Engineer: A tyrosine on a target loop sits among several aromatic rings at this site, which belongs to a UEV domain-containing protein from Rhabditida. The binder is a 64-residue minibinder.

The target sequence is: MSSGHQVQQCLVRANAKYVDSAKKDVVGALTQFKDLAAGTDTFMFPDGKRRTAFRLKGTIPVYYKGACYNIPVTVFLWDTHPYYAPICYVNPTATMVIKESEHVNKEGKVFLPYLNEWRFPGYDLSGLLQISLQFKAEIAPGGLETQI

The starting binder is: DPVYPSALGDMSLDELRRFIRRQERDYRAAARTGGFKSASDRREMAEFIRDARAFYRRRKRAAQ

Backbone model:
């Protein structure tokens, strides 16, 4: 699990504007989802510009029809996090491909009501990832090789 | 030096105004009900709203 100091360093590197609030949100999520790690990546935002972005990356456990699937995800934060919704992706692997659905496009981008209705305070990264567990049939079966 | 290069910049002026009004409403509600977990959360949300309003004013002037 990434330390709070490491999280802060990554947020500053990603030019986060509201470091205290963003760090609290990220650390809360990492406490609950231990297979995610904080870091930065170059990301092309919807405005067409490439920037260093803070991201959580790793797997979340999704349970479907009595089986557990460790779904690889990446969650990118805008520099205005937590006041604007993050961008969530399901990542393909060597043996898993993205299967387009109502909630996951060909690129692996995730569409959920929790993201569309994102509000601060009240909505946070922990809630987003927990909702993923509640919407397993809508996200996980449709996001990878198997129909979700 | 761009303050909000991507998320707020992609909104129309009308969308940005509505977004800011919603943030102001949420801020007031949380301040009234004790919905902020800490003083720094409240302070940073107020800072965000101030910055978003300044960005809106700058964009509105540039559109004249």
């Amino acid at each position: 699990m990434s330390s709070g100091h490491q999280v802060q360093q990554c947020l500053v590197r990603a030019n986060a504007k509201y470091v205290d609030s963003a760090k609290k949100d990220v650390v809360g999520a990492l406490t609950q989802f231990k297979d995610l790690a904080a870091g930065t990546d170059t990301f092309m935002f919807p405005d067409g510009k490439r920037r260093t972005a803070f991201r959580l990356k790793g797997t979340i456990p999704v349970y479907y029809k009595g089986a557990c699937y460790n779904i690889p995800v990446t969650v990118f934060l805008w520099d205005t996090h937590p006041y604007y919704a993050p961008i969530c992706y399901v990542n393909p692997t060597a043996t898993m491909v993205i299967k387009e659905s109502e909630h996951v496009n060909k690129e692996g981008k995730v569409f959920l009501p929790y993201l569309n209705e994102w509000r601060f305070p009240g909505y946070d990264l922990s809630g987003l990832l927990q909702i993923s567990l509640q919407f397993k049939a809508e996200i996980a079966p449709g996001g990878l090789e198997t129909q979700i | 030096d761009p303050v909000y290069p991507s998320a707020l910049g992609d909104m129309s002026l009308d969308e940005l105004r509505r977004f800011i009004r919603r943030q102001e409403r949420d801020y007031r509600a949380a301040a009234r009900t004790g919905g902020f977990k800490s003083a720094s959360d409240r302070r940073e949300m107020a800072e965000f709203i101030r910055d978003a309003r300044a960005f809106y004013r700058r964009r509105k002037r540039a559109a004249q």

Analyst: All structures and outcomes here are computed predictions, so experiments might tell a different story.

Engineer: Binder Asp26, in helix 1, forms a salt bridge with target Arg119. Does the D26N variant enhance binding?

Analyst: Yes, predicted binding is greatly enhanced, and this becomes the running best. Asn26 rests against target Arg119 without the salt bridge. Binder Arg22 no longer sits near that arginine, and binder Phe36 gains target Pro121. Relief of repulsion between the arginines may outweigh the lost charge pair.

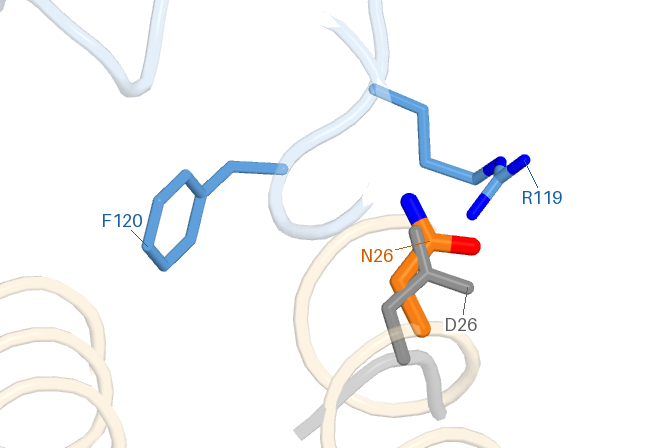
D26N beside target Arg119 and Phe120, with the old side chain gray, the new one orange and target residues blue. Throughout, dashed lines are the polar contacts of just the one model drawn; only those that persist from model to model count as bonds in the text.

Engineer: Binder Phe19 in helix 1 touches target Tyr84, and Phe48 in helix 2 touches target Tyr18, Thr80 and Tyr83. Does F19G/F48Q improve recognition?

Analyst: No, predicted recognition worsens sharply, and the binder cannot be reliably placed. Removing both rings probably strips away nonpolar packing, and glycine may also loosen the helix, but the two effects can't be separated.

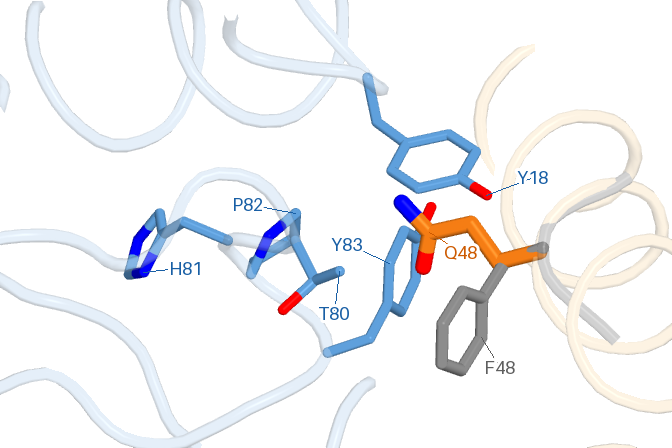
F48Q, overlaid on the earlier pose, near target Tyr18, Thr80 and Tyr83.

Engineer: In the binder's loops, Ala7 meets target Trp78 and Tyr84, while Phe36 meets target Phe120 and Pro121. So if I introduce A7E/F36S, does binding go down?

Analyst: Yes, it is predicted to drop steeply, with no dependable bound structure. Glutamate would bring a charge against aromatic rings, and serine would cover much less surface than phenylalanine. Either could be responsible.

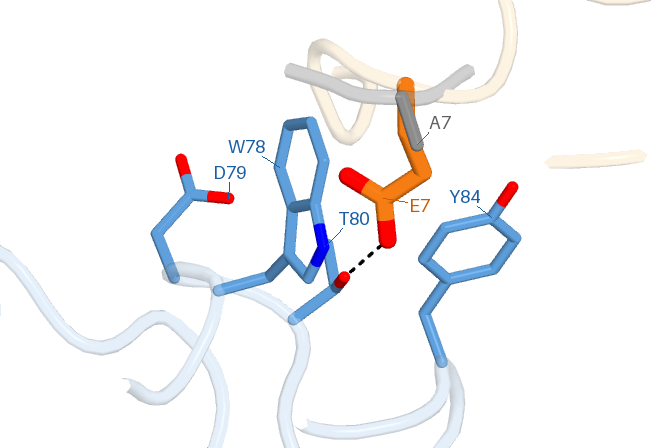
A7E near target Trp78, Asp79 and Tyr84.

Engineer: Binder Ser40 in helix 2 hydrogen-bonds to target Lys24, and binder Phe48 lies against target Tyr18, Thr80 and Tyr83. Where does S40Q/F48Y land relative to the running best?

Analyst: Far below it in the predictions, with its placement uncertain. The added hydroxyl may not fit at position 48, or glutamine may be too long to keep serine's hydrogen bond.

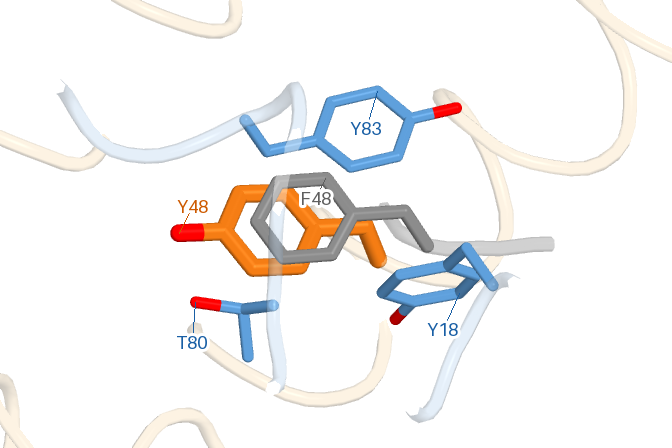
F48Y beside target Tyr18, Thr80 and Tyr83.

Engineer: Binder Asn26 leans on target Arg119. Is binding lost with N26R?

Analyst: Yes, predicted binding declines heavily, and no trustworthy complex emerges. A positive charge next to the target's arginine is a plausible cause.

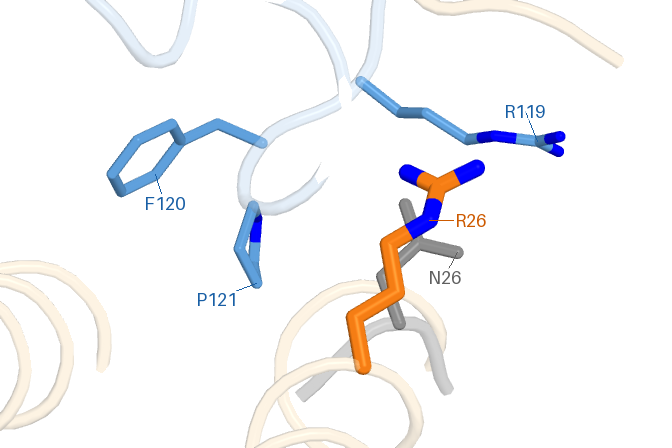
N26R near target Arg119, Phe120 and Pro121.

Engineer: Binder Pro5, in the opening loop, touches target Lys17, Asp79 and Thr80. Binder Met45, in helix 2, contacts target Tyr83, Phe120 and Pro121, with a backbone hydrogen bond to that tyrosine. Does P5F/M45F enhance binding?

Analyst: Yes, modelled binding improves, and both substitutions carry forward. Phe5 lies against target Lys17 and Thr80, and binder Val3 also reaches that lysine. Binder Phe45 keeps methionine's neighbours but loses the hydrogen bond. Broader packing may explain the gain, though neither substitution can take sole credit.

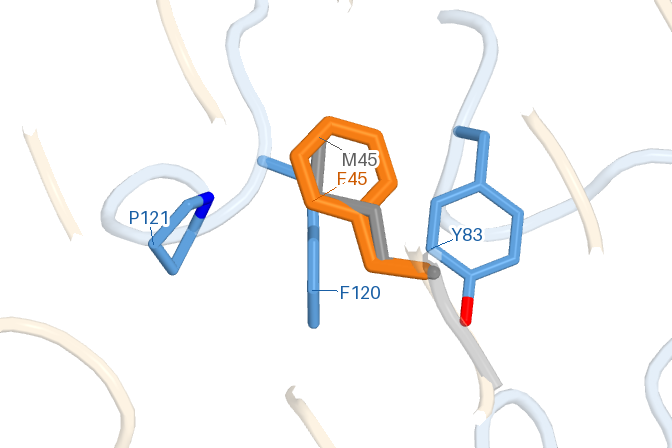
M45F beside target Tyr83, Phe120 and Pro121.

Engineer: Binder Asn26 contacts target Arg119, and Asp41 in helix 2 forms a salt bridge with target Lys24. Does N26Q/D41M improve recognition?

Analyst: No, computed recognition is much worse. Gln26 adds a hydrogen bond to the backbone of target Pro121, and Met41 contacts target Ser21, Lys24, Tyr83 and Phe120. However, Lys24 loses both the salt bridge and its hydrogen bond with binder Ser40. Extra packing seems a poor replacement for those polar partners.

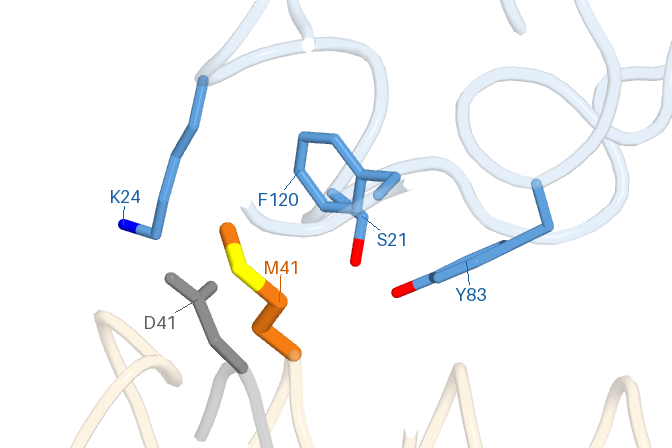
D41M among target Ser21, Lys24, Tyr83 and Phe120.

Engineer: Binder loop residue Ser6 hydrogen-bonds to target Arg51 and touches target Trp78, while Glu47 in helix 2 rests on target Tyr18. If I introduce S6E/E47Q, does binding go down?

Analyst: Yes, a large drop is predicted. Glu6 forms a salt bridge with target Arg51 but also approaches target Asp47 and Asp79, and Gln47 makes no lasting contact. Repulsion from the aspartates may cost more than the bridge returns.

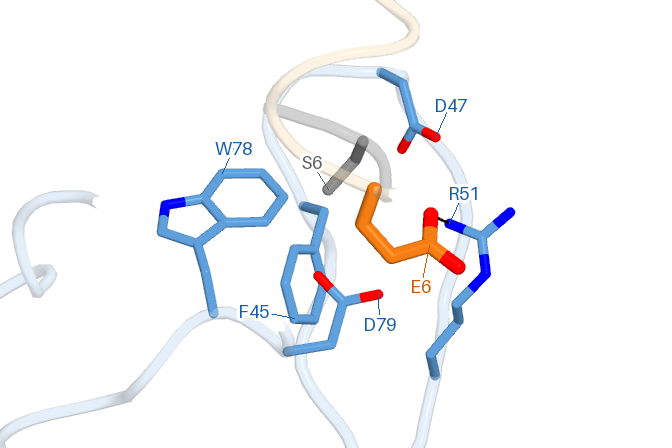
S6E among target Asp47, Arg51, Trp78 and Asp79.

Engineer: Binder Phe48 still sits against target Tyr18, Thr80 and Tyr83. Where does F48M alone land?

Analyst: Far below the running best in predicted binding, with no reliable arrangement on the target. Methionine is also hydrophobic, so this spot seems to need the shape of a flat, rigid ring as well.

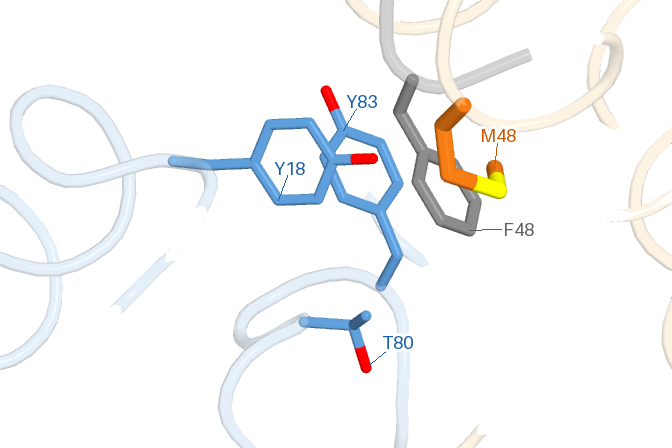
F48M beside target Tyr18, Thr80 and Tyr83.

Engineer: In the binder's opening loop, Ala7 touches target Trp78 and Tyr84, and Asp10 touches target Asp47. Is binding lost with A7V/D10Q?

Analyst: No, it's predicted to be preserved at about the same level, so the running best stays. Val7 keeps both aromatic neighbours, Gln10 adds target Pro46, and binder Ser6 switches its hydrogen bond from target Arg51 to Asp79. These changes may be individually mild or may cancel.

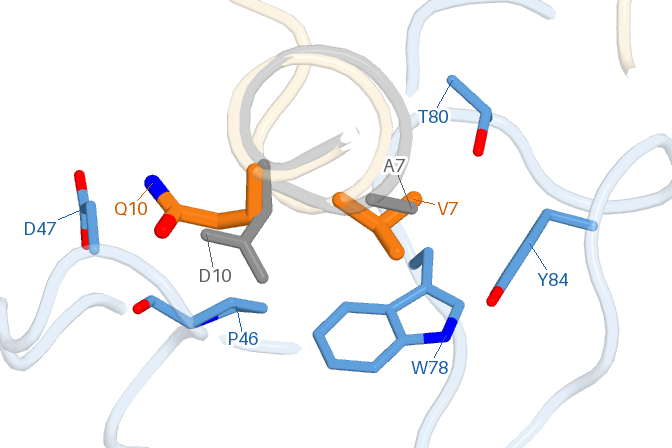
A7V/D10Q near target Pro46, Asp47, Trp78 and Tyr84.

Engineer: Binder loop residue Gly35 only grazes target Pro121, while binder Phe45 contacts target Tyr83, Phe120 and Pro121. Does G35V/F45W enhance binding?

Analyst: No, it greatly reduces predicted binding and leaves the pose unresolved. Tryptophan may be too bulky, or valine may prevent a loop conformation that glycine allows.

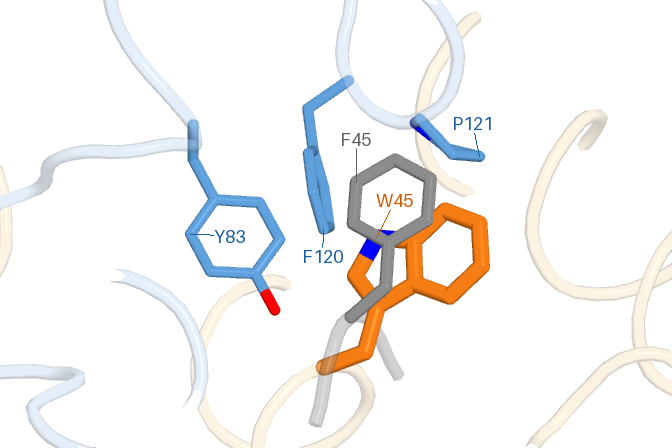
F45W beside target Tyr83, Phe120 and Pro121.

Engineer: Binder Tyr4, in the opening loop, has no stable contact in the running best, and Asp51 in helix 2 hydrogen-bonds to target Tyr18. Does Y4T/D51I improve recognition?

Analyst: No, recognition is expected to worsen greatly. Thr4 just brushes target Lys17 and Asp79, and Ile51 hardly reaches target Tyr18. Binder Ser38 and Ser40 also release target Lys24. The missing hydrogen bonds probably matter, though neither substitution is isolated.

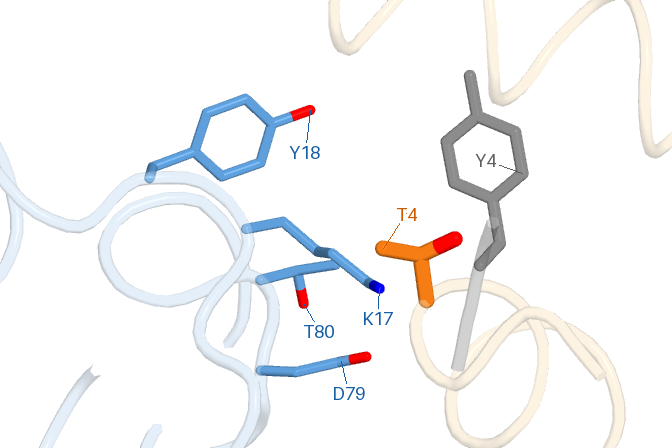
Y4T near target Lys17, Tyr18, Asp79 and Thr80.

Engineer: Binder Phe45 meets target Tyr83, Phe120 and Pro121, and binder Glu47 meets target Tyr18. So if I introduce F45M/E47Q, does binding go down?

Analyst: No, predicted binding goes up, making this the running best. Met45 gives up target Pro121 but recovers its backbone hydrogen bond to target Tyr83, while Gln47 only skims target Tyr18. Binder Tyr4 gains a hydrogen bond to target Asp47, and binder Ser6 settles against target Phe45 and Arg51. The added hydrogen bonds may help, but the gain belongs to the pair.

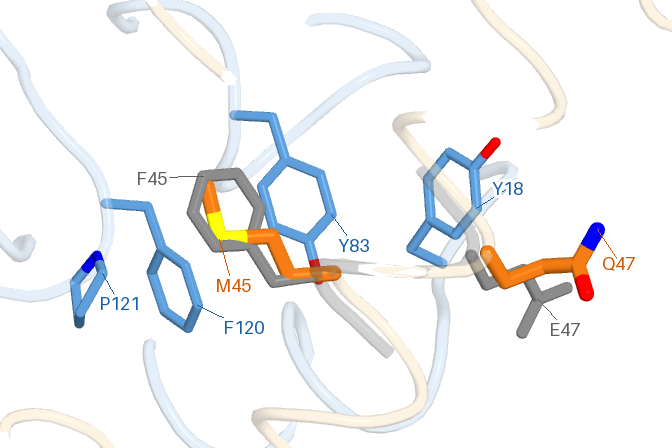
F45M/E47Q near target Tyr18, Tyr83, Phe120 and Pro121.

Engineer: Binder Asn26 touches target Arg119, while Arg42 in helix 2 has no persistent target partner. Where does N26R/R42A land?

Analyst: Below the running best, as modelled. Arg26 still lies against target Arg119, and Ala42 makes no steady contact either. The contacts don't clearly explain the decline, though it fits the earlier result for arginine at 26.

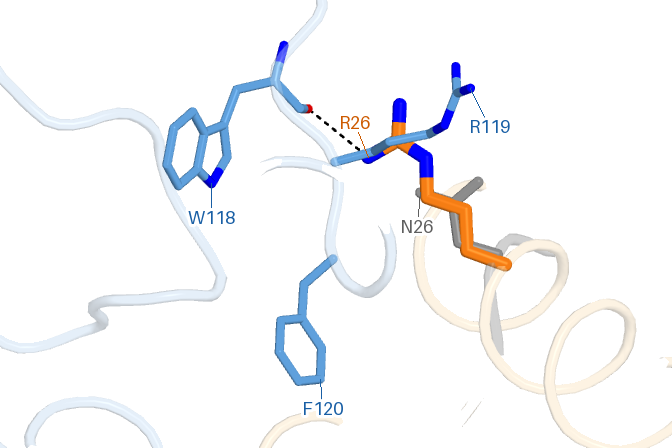
N26R near target Trp118, Arg119 and Phe120.

Engineer: Binder Asp10 now rests against target Pro46. Is binding lost with D10K?

Analyst: Yes, computed binding declines sharply. Lys10 touches target Asp47 without forming a salt bridge. Binder Ser6 loses target Phe45 and its hydrogen bond to target Arg51, and the backbone of binder Ala7 releases target Asp79. Lysine appears to disturb the loop despite the opposite charge nearby.

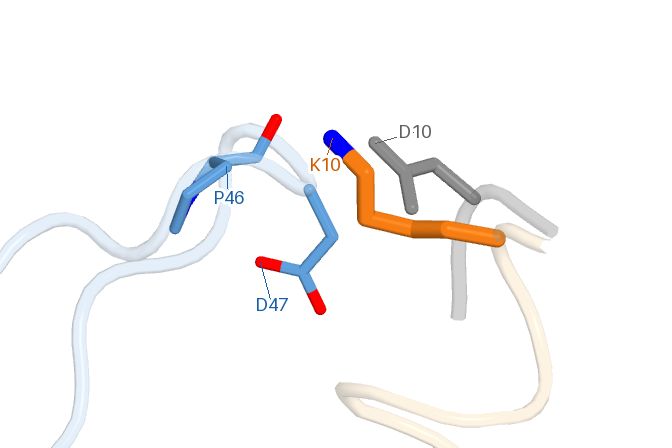
D10K beside target Pro46 and Asp47.

Engineer: Binder Pro2, in the opening loop, has no regular target contact, while binder Asp41 pairs with target Lys24 and touches target Phe120. Does P2D/D41E enhance binding?

Analyst: No, it reduces predicted binding. Asp2 finds no partner, and Glu41 keeps target Phe120 but loses the salt bridge. The charge at 41 is unchanged, which suggests that side-chain length matters, although P2D may contribute.

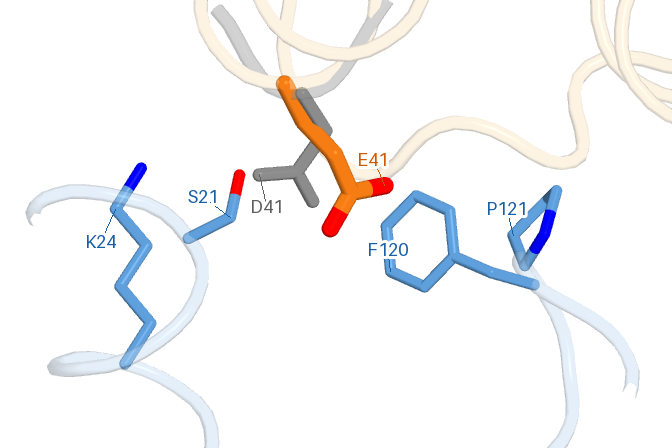
D41E near target Ser21, Lys24 and Phe120.

Engineer: Binder Phe5 covers target Lys17, Tyr18 and Thr80. Does F5A improve recognition?

Analyst: No, modelled recognition is far worse. The binder shifts, leaving Ala5 in faint contact with target Glu117. Binder Tyr4 and Ser6 lose their hydrogen bonds to target Asp47 and Arg51, so the ring probably anchors this loop.

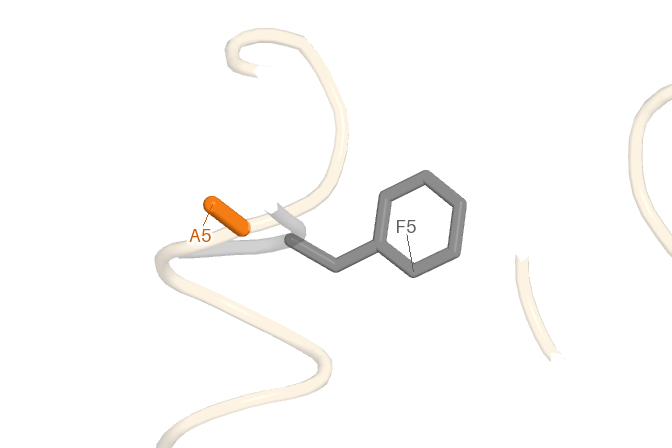
F5A, with the old binder overlaid on the new pose and no target residue near enough to draw.

Engineer: Binder Phe36 lies against target Phe120 and Pro121. If I introduce F36Y, does binding go down?

Analyst: Yes, predicted binding falls steeply, and no convincing pose remains. Only a hydroxyl is added, so this nonpolar patch may lack room or a hydrogen-bond partner for it.

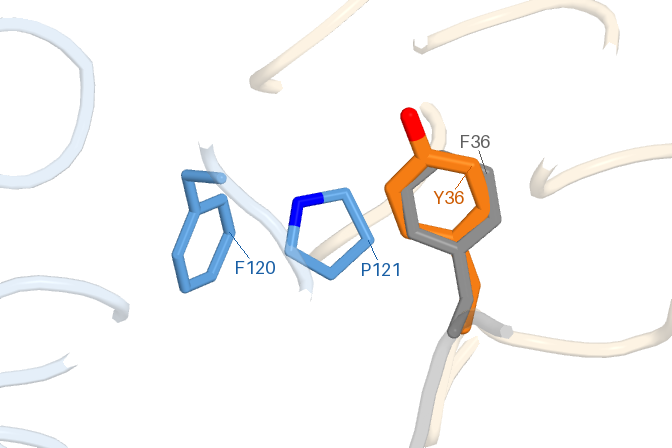
F36Y beside target Phe120 and Pro121.

Engineer: Which design is best overall?

Analyst: The one carrying P5F/D26N/E47Q, with methionine back at 45. It is predicted to bind far better than the start, and its interface is modelled with confidence.

Its sequence is: DPVYFSALGDMSLDELRRFIRRQERNYRAAARTGGFKSASDRREMAQFIRDARAFYRRRKRAAQ

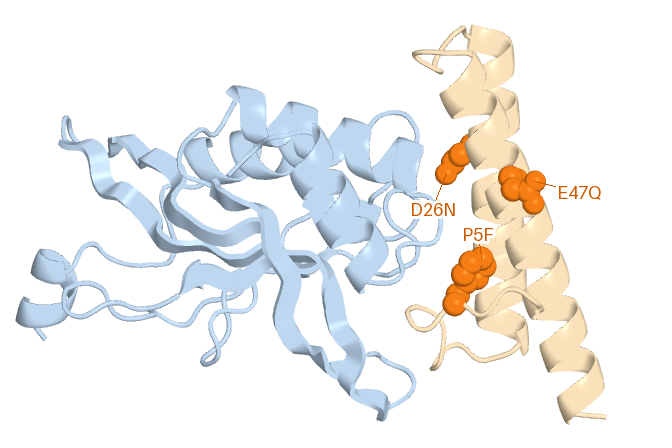
The final complex, with the target pale blue, the binder pale orange and side chains that differ from the start as orange spheres.

Engineer: What does this target want from a binder?

Analyst: The predictions favor phenylalanine at binder positions 5, 36 and 48. Phe5 and Phe48 share target Tyr18 and Thr80, Phe48 also meets target Tyr83, and Phe36 covers target Phe120 and Pro121. Single substitutions support each choice. Binder Phe19 on target Tyr84 and binder Met45 on target Tyr83 extend the packing, though their evidence comes from paired substitutions.

Around those rings, the predictions favor short polar side chains on the binder: neutral Asn26 beside target Arg119, Asp41 with Ser38 and Ser40 at target Lys24, Ser6 at target Arg51, and Asp51 at target Tyr18.

They weigh against arginine at binder position 26, lysine at 10, tyrosine at 36, methionine at 48 and alanine at 5. Less directly, they discourage glutamate at 6 or 7, tryptophan at 45 and longer side chains at 41.